# An antibody Fv against a bacterial rubrerythrin diiron-binding domain-containing protein

Target sequence: MDIFQFAMQMEVDGEKYYRNLAKKAPHKGIANILNMLADDEMKHYNVFRELKSKTPEMLATQVLANAKNVFQKMKDESPDIKFDISDIELYKKAQEVEKESQDFYLEKSKEIKQQPQREMFLRIAEEEERHYFLLDHLIDFLSKPYTWLENAEFFHLDEY

Starting Fv, numbered sequentially along each chain: VH: EVKLVESGEGLVKPGGSLKLSCAASGFDFSVYRMSWVRQTPEKRLDWVAYIYKSGSSKYYADTVKGRFTISRDNARNTLYLQMSSLKSEDTAMYYCTRNQGPFEPGYLEVWGTGTTVTVSS VL: DIVMTQSQKFMSTSVGDRVSVTCKASQNVYDFLAWYQQKSGQSPKVVIYSASNRHSGVPDRFTGSGSGTDFTLTISNVQSEDLAEYFCHQYLFTPETFGGGTKLEIK

Predicted starting complex, target first:
């Protein structure tokens, strides 16, 4: 199986993983965030499917910007969201997978000789980093709602 | 066929060092997370460590952290466990394991044959 | 660390019987639970993953059930080749942890 086939399989598996997490989510806002991540995985899948034979266009992810609005709504509507420590572990596992995918794409990009293909692997690796970062903030939101709500650093992610 | 074969068994004194190897065949090693699990003489299974498919991140049980190093050579289809500052409680059969699937963090789908480490004075 | 408890260390049964091996997690592990079978002198082999899914090639007399903290491996119509030790394993929390094992003996 060539590297494009492995990348496609990883993205399909990632999409399914996020859809399943969204079904388990304790709040509609969290489910929306997880489905946005799944949509990005399918975008990457479609890019990898075409990338072997041509250079497809890929719109940059808006997941951080879109999630900011969802976090704000959850803060306003559910200031006392109770969380289960095991839910946090689900999102930590997703975070591990995002890091593993990022590392795989970075490493495989070094093996790619065609510059447009290599650049696309690097761009997708950067999007996996944004997914990692989003999950990090989701975990913080669930773990330390008071601290998260007062942390101004979150509001700098997509505006700066 | 999918195979994992450990080697590097040994008898060592407390404080000694030993390096285990695991040769993988029959699958694309470079796309799987790999783990070490040990079985004590009392038959208890202890998770030891796992390593990401690229080798970039490594995780250890608290009982071995700082003493053991997991590593991999994807070009040679080989997983390693460097053990140092060995203790009598490290005496076990050490299994190389492959995690389920290229993407999912999961259960230990494939187990090697095991290699014995004995630590005694 | 998540403690996985298999309260029965030994179980004795007869061919054709139904036996259940239990496993309790100290915290919710959802369905991140596997069952392994280990026959004497052999490496462990996965039987059930995700709490209830049979691994490829496992006879349908093996059934996994439960979620959260309470899990059961049921073997219906027990056969002589089912003589083994059975371990549960949670893989949600790091460090991953195993139950102490349940040894099944066939009369």
């Amino acid at each position: 199986m060539d590297i494009f086939q492995f990348a496609m399989q990883m993205e399909v598996d990632g999409e399914k993983y996020y859809r399943n997490l969204a079904k388990k989510a304790p709040h509609k806002g969290i489910a929306n965030i997880l489905n946005m991540l799944a949509d990005d995985e399918m975008k990457h899948y479609n890019v990898f499917r075409e990338l072997k034979s041509k250079t497809p266009e890929m719109l940059a992810t808006q997941v951080l910007a879109n999630a900011k609005n969802v976090f704000q709504k959850m803060k306003d509507e559910s200031p006392d969201i109770k969380f289960d420590i095991s839910d946090i572990e689900l999102y930590k596992k997703a975070q591990e997978v995002e890091k593993e995918s990022q590392d795989f794409y970075l490493e495989k990009s070094k093996e790619i000789k065609q510059q447009p293909q290599r650049e696309m692997f690097l761009r997708i690796a950067e999007e996996e980093e944004r997914h990692y970062f989003l999950l990090d903030h989701l975990i913080d939101f669930l773990s330390k709602p008071y601290t998260w709500l007062e942390n101004a650093e979150f509001f700098h992610l997509d505006e700066y | 066929e999918v195979k994992l074969v450990e080697s590097g068994e040994g008898l060592v004194k407390p404080g000694g060092s030993l390096k285990l190897s695991c040769a993988a065949s029959g699958f694309d090693f470079s796309v799987y997370r790999m783990s070490w699990v040990r079985q004590t003489p009392e038959k208890r299974l202890d998770w030891v460590a796992y390593i990401y498919k690229s080798g970039s991140s490594k995780y250890y049980a608290d009982t071995v952290k700082g003493r053991f190093t997991i590593s991999r050579d994807n070009a040679r289809n080989t997983l390693y466990l460097q053990m140092s500052s060995l203790k009598s409680e490290d005496t076990a059969m050490y299994y190389c394991t492959r995690n389920q699937g290229p993407f999912e963090p999961g259960y230990l789908e494939v187990w090697g044959t095991g290699t014995t480490v004995t630590v005694s004075s | 660390d998540i403690v996985m408890t298999q309260s029965q260390k030994f179980m004795s049964t007869s061919v054709g019987d139904r036996v259940s091996v239990t496993c309790k997690a100290s915290q919710n592990v959802y369905d991140f639970l596997a069952w392994y079978q280990q026959k004497s002198g052999q490496s462990p082999k996965v039987v059930i993953y995700s709490a209830s899914n049979r691994h490829s090639g496992v006879p349908d007399r093996f059934t996994g059930s439960g979620s959260g903290t309470d899990f059961t491996l049921t073997i219906s119509n027990v056969q002589s080749e089912d003589l083994a030790e059975y371990f549960c394993h949670q893989y949600l929390f790091t460090p991953e942890t195993f139950g102490g094992g349940t040894k099944l003996e066939i009369k």

All structures and binding outcomes here were computed, and none was measured.

## The VL loops and CDR-H3

Step 1 combined VH F103→Y with VL Y30→D and F32→S. Think of the set as a large predicted downgrade to binding. VH F103 had rested on target M10 and D13. Both VL aromatics had covered target L90, and VL Y30 had also hydrogen-bonded to target D87. The variant could not be placed reliably, but uncovering a leucine and putting an acid near D87 were plausible costs.

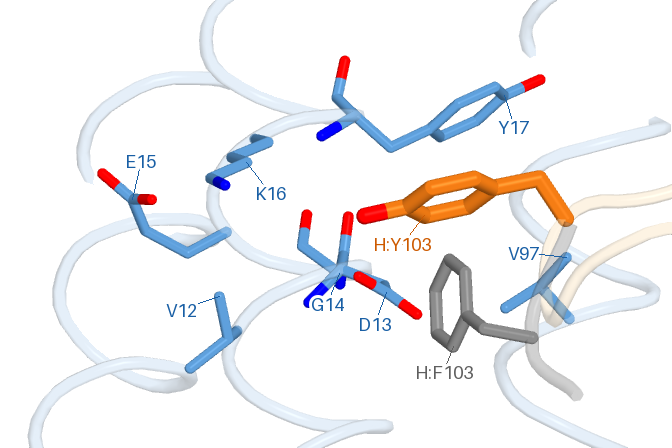
VH F103→Y overlaid on the earlier pose near target D13, G14, Y17 and V97, with the old side chain gray, the new one orange and target residues blue. Each close-up shows one of several predicted models, with close polar atoms joined by dashes; the discussion ignores those that don't recur across predictions.

Step 2 tried VH S54→G with VL Y30→F, L92→I and F93→L. Taken as a whole, the group appeared to strongly disfavor binding in the prediction. VH S54 had only grazed target D103, while the VL residues had covered target S86, E89 and L90. Phenylalanine lacks the hydroxyl that reached target D87, but with no dependable model of the complex, the cause stayed open.

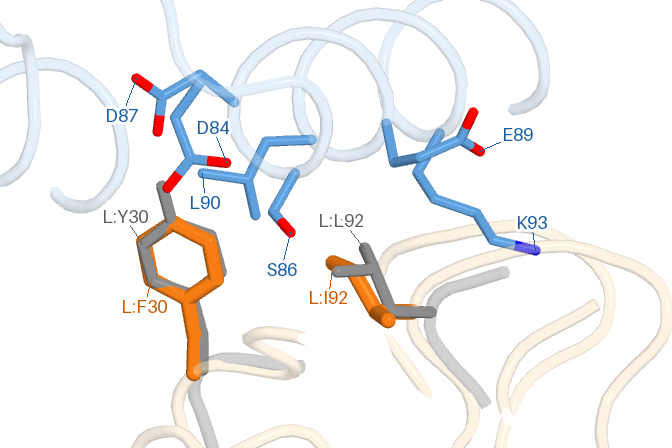
VL Y30→F and L92→I overlaid on the earlier pose near target S86, D87, E89 and L90.

The predicted outcome of step 3, VH F103→Y with VL Y30→H, was a complex of about unchanged stability. VH Y103 extended to target G14, Y17 and V97 and hydrogen-bonded to target E41. VL H30 kept the tyrosine's contacts and added a hydrogen bond to target S86. The starting sequence remained the working design. That VH Y103 was tolerated here pointed to the VL changes as the likelier problem in step 1.

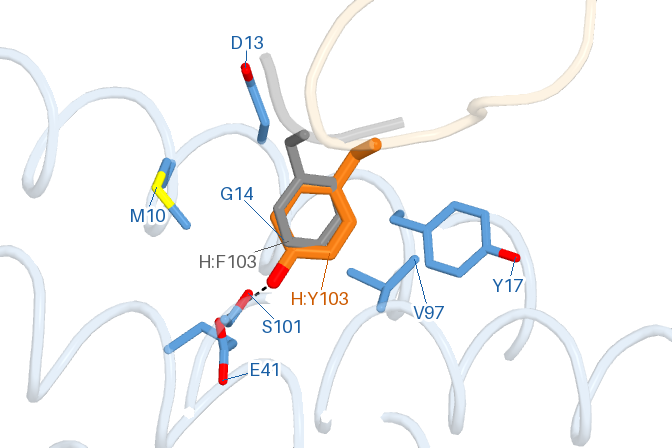
VH F103→Y among target M10, D13, Y17, E41 and V97.

## CDR-H1, CDR-H2 and their neighbors

In step 4, VH S30→D and V31→Y were predicted to boost binding. VH S30 had hardly reached target K108, whereas the aspartate formed a salt bridge with it, despite lying near target E111. VH V31 had touched target F6 and F104. The larger tyrosine kept these, spread onto target M1, I3 and K108, and hydrogen-bonded to the M1 backbone. Charge pairing and fuller coverage of a hydrophobic patch could both have helped. The pair entered the working design.

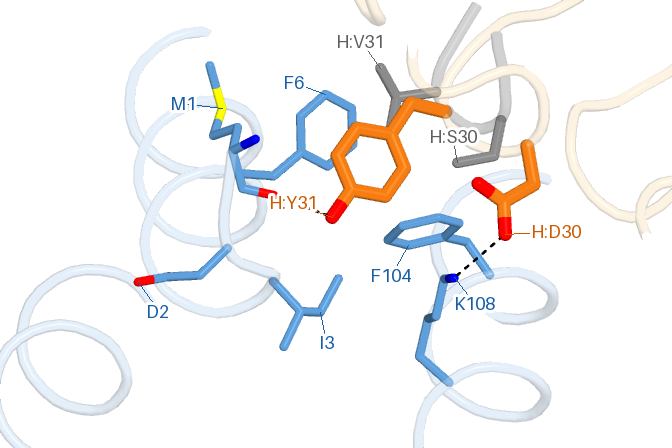
VH V31→Y and S30→D beside target M1, I3, F6, F104 and K108.

Step 5 made VH Y52→L, K53→M and G101→L. Think of these as a predicted upgrade to binding. VH L52 stayed against target E100 but lost the tyrosine's packing and backbone hydrogen bond at target E96. VH M53 gave up the lysine's salt bridge to target E100, keeping its own backbone hydrogen bond there and its packing on target F6 and F104. VH L101 just reached target F6. Nonpolar side chains may have suited those rings better, though the contacts did not clearly explain the gain. All three were carried forward.

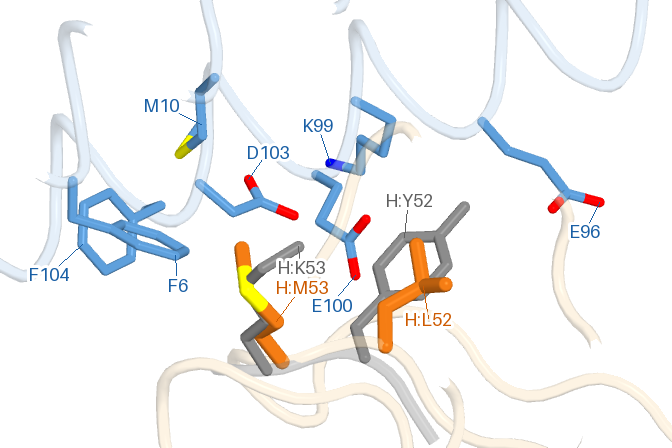
VH K53→M and Y52→L near target F6, E96, E100 and F104.

Step 6 brought together VH L101→E and F103→N with VL Y30→F and Y91→E. As a set, they appeared to weigh heavily against predicted binding. No reliable pose emerged. VH L101 had been near target F6, VH F103 had lain on target Q9, M10, D13 and V97, and the VL tyrosines had hydrogen-bonded to target D87 and, through the backbone, K93. Losing hydrophobic bulk while adding acids against an acidic target was a possible explanation.

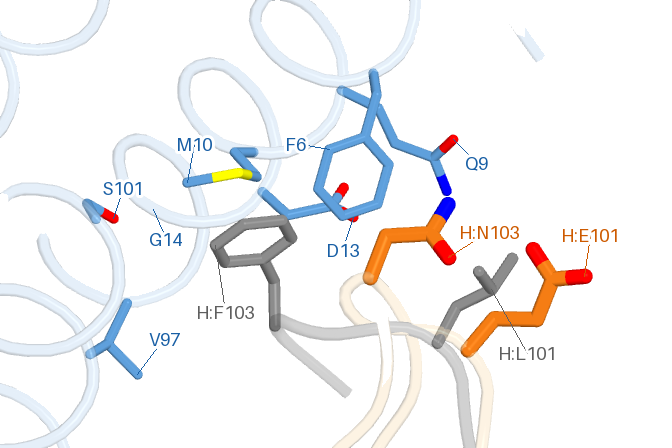
VH F103→N and L101→E overlaid on the earlier pose near target F6, M10, D13 and V97.

In step 7, the modelled outcome of VH D28→E, Y31→F, S56→D and F103→M was little change in the complex's stability. VH E28 made no lasting contact. VH F31 lost the hydrogen bond to target M1 but still covered target F6 and F104, and VH M103 still lay on target D13 and V97. VH D56 traded a hydrogen bond to target D103 for a close approach of like charges. Retained packing may have mattered more than the lost hydrogen bonds. None was kept.

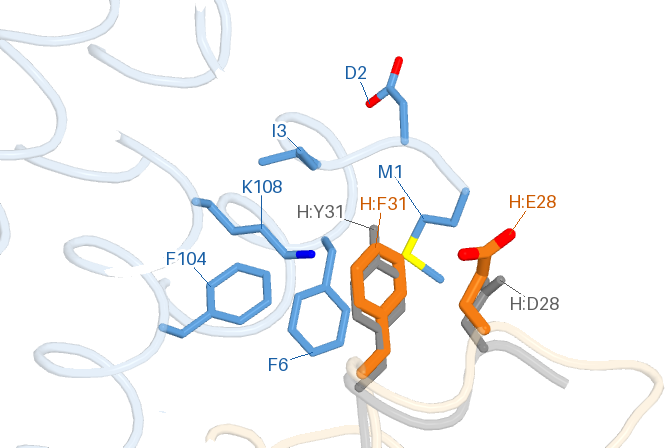
VH Y31→F and D28→E near target M1, I3, F6 and F104.

In step 8, VH R33→V with VL Q27→F and N28→L sharply reduced predicted binding. VH R33 had formed salt bridges with target E96 and E100, while the valine only brushed E100. VL F27 settled on target I85, and VL L28 preserved the packing and backbone hydrogen bond at target S86. The missing salt bridges were the most visible difference, but that did not establish them as the cause.

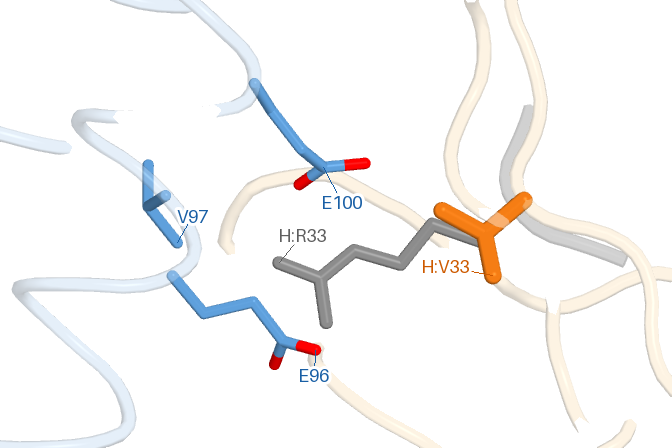
VH R33→V facing target E96, V97 and E100.

## Around target D13, D87 and E96

Step 9 introduced VH D28→T, E104→Q and G106→D with VL Y30→H. Think of the combination as an upgrade to computed binding. VH E104 had made no steady contact, but the neutral glutamine hydrogen-bonded to target D13, an unfavorable partner for an acid. VL H30 reproduced the tyrosine's contacts with target S86, D87 and L90, and neither VH T28 nor D106 engaged the target. VH Y31 also gained a hydrogen bond to the backbone of target I3. The glutamine was a plausible contributor, though never tested alone. All four joined the working design.

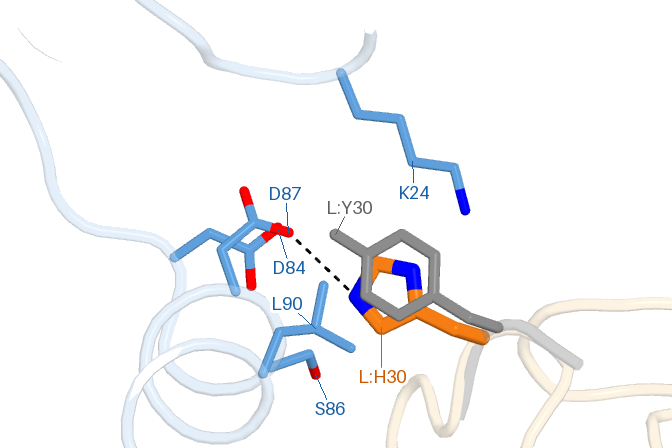
VL Y30→H beside target S86, D87 and L90.

Taken as a pair, step 10's VH R33→P and P102→G appeared to disfavor modelled binding. VH P33 offered nothing to target E96 or E100. VH P102 had sat on target F6 and M10, whereas the glycine scarcely met M10, and VH Q104 lost its hydrogen bond to target D13. Moving a proline from one loop to another may also have altered the shape of both.

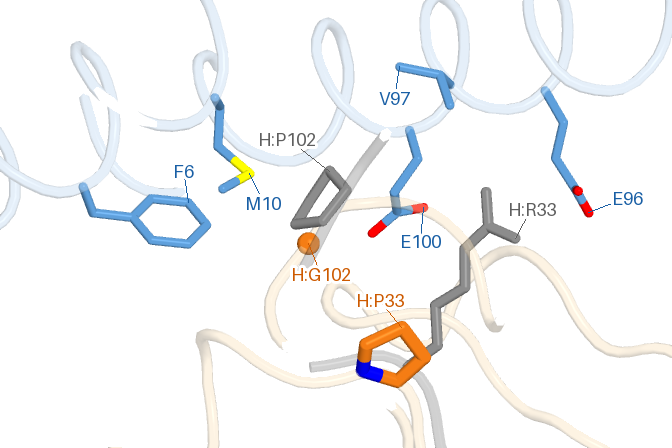
VH P102→G and R33→P near target F6, M10, E96 and E100.

The computed outcome of step 11, VH Y50→V with VL T94→I, was an essentially unchanged complex. The valine lost the tyrosine's hydrogen bond and packing at target E96, and VL I94 lost a faint contact with target K93. VL L92 gained packing and a backbone hydrogen bond at K93, which may have compensated. The pair was not adopted.

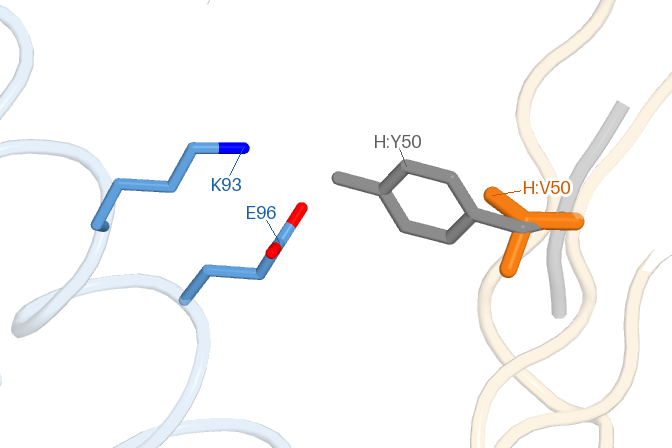
VH Y50→V near target K93 and E96.

In step 12, VH F103→Y and VL F93→W did not appreciably alter predicted binding. VH F103 by then lay among target D13, G14, Y17, Y18, A94 and V97. The tyrosine filled much the same space and hydrogen-bonded to target E98. VL W93 added target I85 to its contacts with S86 and E89. The extra contacts brought no evident benefit, and both phenylalanines stayed.

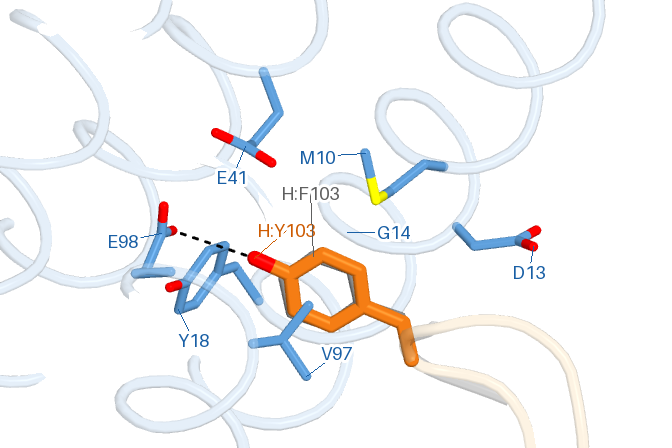
VH F103→Y among target M10, D13, G14, V97 and E98.

Step 13 paired VH Y50→Q with VL H30→N. Think of this as roughly neutral for predicted binding. VH Q50 lost hold of target E96, and VL N30 only skimmed target S86, D87 and L90, without the histidine's hydrogen bond. VL L92 again gained a backbone hydrogen bond to target K93. Neither replaced side chain seemed essential, but the working design retained both.

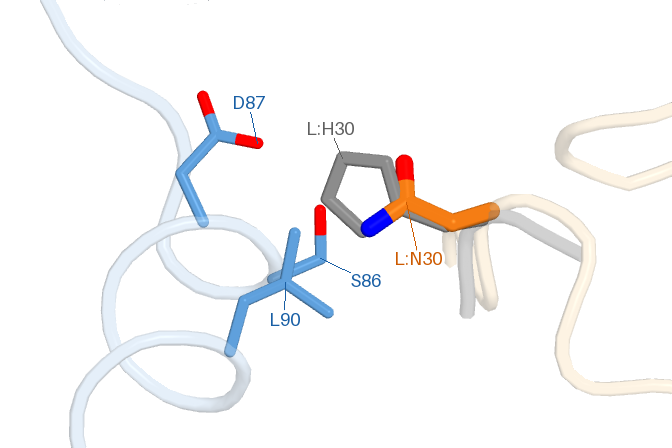
VL H30→N near target S86, D87 and L90.

## The VH loops around target F6 and E100

Step 14 made VH Y31→G, R33→F, Y50→W and P102→V. Taken together, these appeared to strongly disfavor binding in the model, which found no trustworthy pose. Glycine removed the ring that had covered target M1, F6 and F104. The other changes replaced the polar partners of target E96 and E100 with bulky rings and removed the proline on target F6 and M10. Any of these could have contributed.

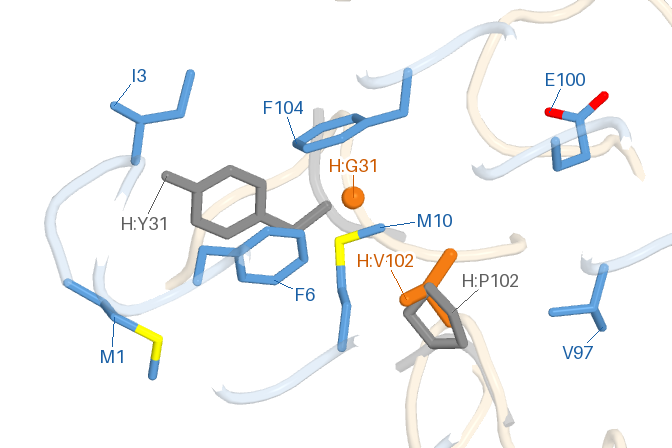
VH Y31→G and P102→V overlaid on the earlier pose near target M1, F6, M10 and F104.

For step 15, VH D30→Y and L101→D with VL F93→H, the predicted outcome was a greatly destabilized complex. VH Y30 gave up the salt bridge to target K108, although it lay against target F104, E107 and K108 and hydrogen-bonded to E107. VH D101 lost the leucine's contact with target F6 and came close to the like charge of target D13. VL H93 kept its predecessor's contacts, so the VH changes were the likelier causes.

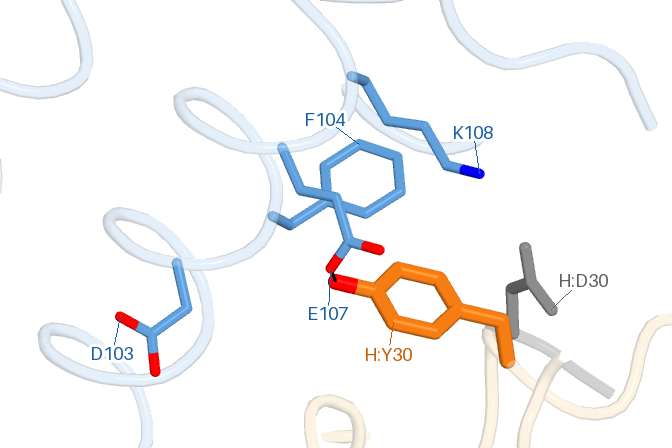
VH D30→Y beside target F104, E107 and K108.

In step 16, VH R33→N and VL N28→E left predicted binding about where it was. VH N33 lost the salt bridges to target E96 and E100, and VL E28 stayed on target S86 without the backbone hydrogen bond. VH S54 and S56 formed new hydrogen bonds to target E100, perhaps making up the difference. The arginine was thus replaceable, so lost salt bridges alone probably did not explain steps 8 and 10. Neither change was kept.

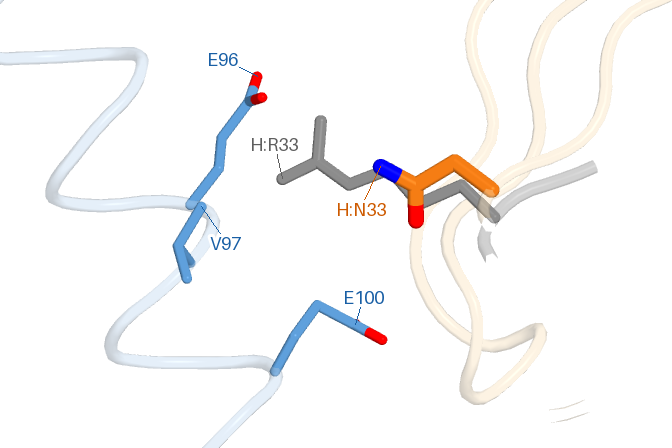
VH R33→N facing target E96, V97 and E100.

Step 17 combined VH Y50→D and F103→M with VL Y91→M and L92→V. Think of the set as a predicted downgrade to binding. VH D50 lost contact with target E96, and VL V92 kept target L90 but lost E89. VH M103 matched the phenylalanine's contacts, and VL M91 retained the backbone hydrogen bond to target K93. Since valine and glutamine had been tolerated at VH 50, the added negative charge or the VL changes were likelier costs than the missing tyrosine.

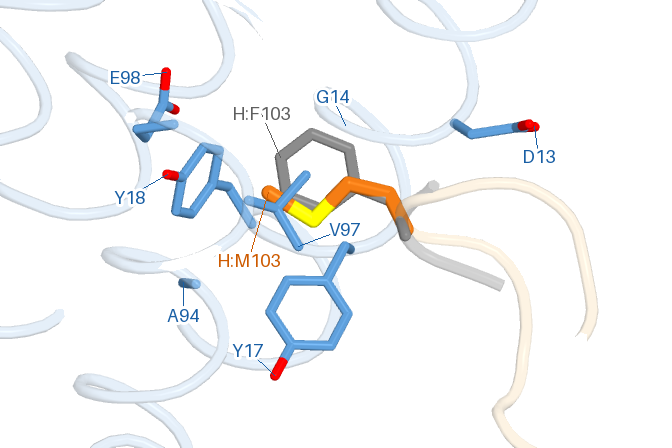
VH F103→M among target D13, G14, Y17, Y18, A94 and V97.

## What the target wants from a binder

The best design came from step 9 and included the changes from steps 4 and 5. Its modelled interface was confident, and it was predicted to bind far better than the start.

Its sequence: VH: EVKLVESGEGLVKPGGSLKLSCAASGFTFDYYRMSWVRQTPEKRLDWVAYILMSGSSKYYADTVKGRFTISRDNARNTLYLQMSSLKSEDTAMYYCTRNQLPFQPDYLEVWGTGTTVTVSS VL: DIVMTQSQKFMSTSVGDRVSVTCKASQNVHDFLAWYQQKSGQSPKVVIYSASNRHSGVPDRFTGSGSGTDFTLTISNVQSEDLAEYFCHQYLFTPETFGGGTKLEIK

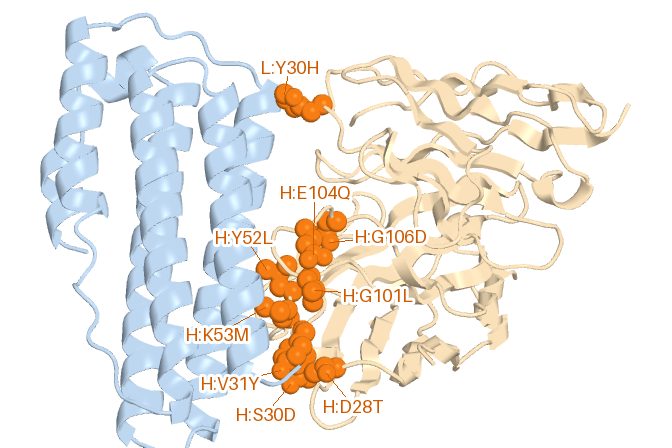
The whole final complex, with the target pale blue, the binder pale orange and side chains that differ from the start as orange spheres.

The predictions favored nonpolar coverage of target F6, M10 and F104, supplied by an aromatic at VH 31 together with VH M53, L101 and P102. They also favored an acid at VH 30 facing target K108 and a neutral amide at VH 104 facing target D13. VH 103 suited a large side chain against target G14, Y17 and V97, with phenylalanine, tyrosine and methionine all tolerated. Changes always came in groups, so each preference remained an inference.

VH R33 and Y50 gave polar partners to target E96 and E100, though each could be replaced. VL H30, F32, L92 and F93 covered the patch around target S86, E89 and L90, and VL 30 accepted tyrosine, histidine or asparagine.

The predictions argued against acids at VH 101, against stripping bulk from VH 31 or 103, and against changing several VL residues around target L90 at once. Added contacts alone did not reliably improve predicted binding.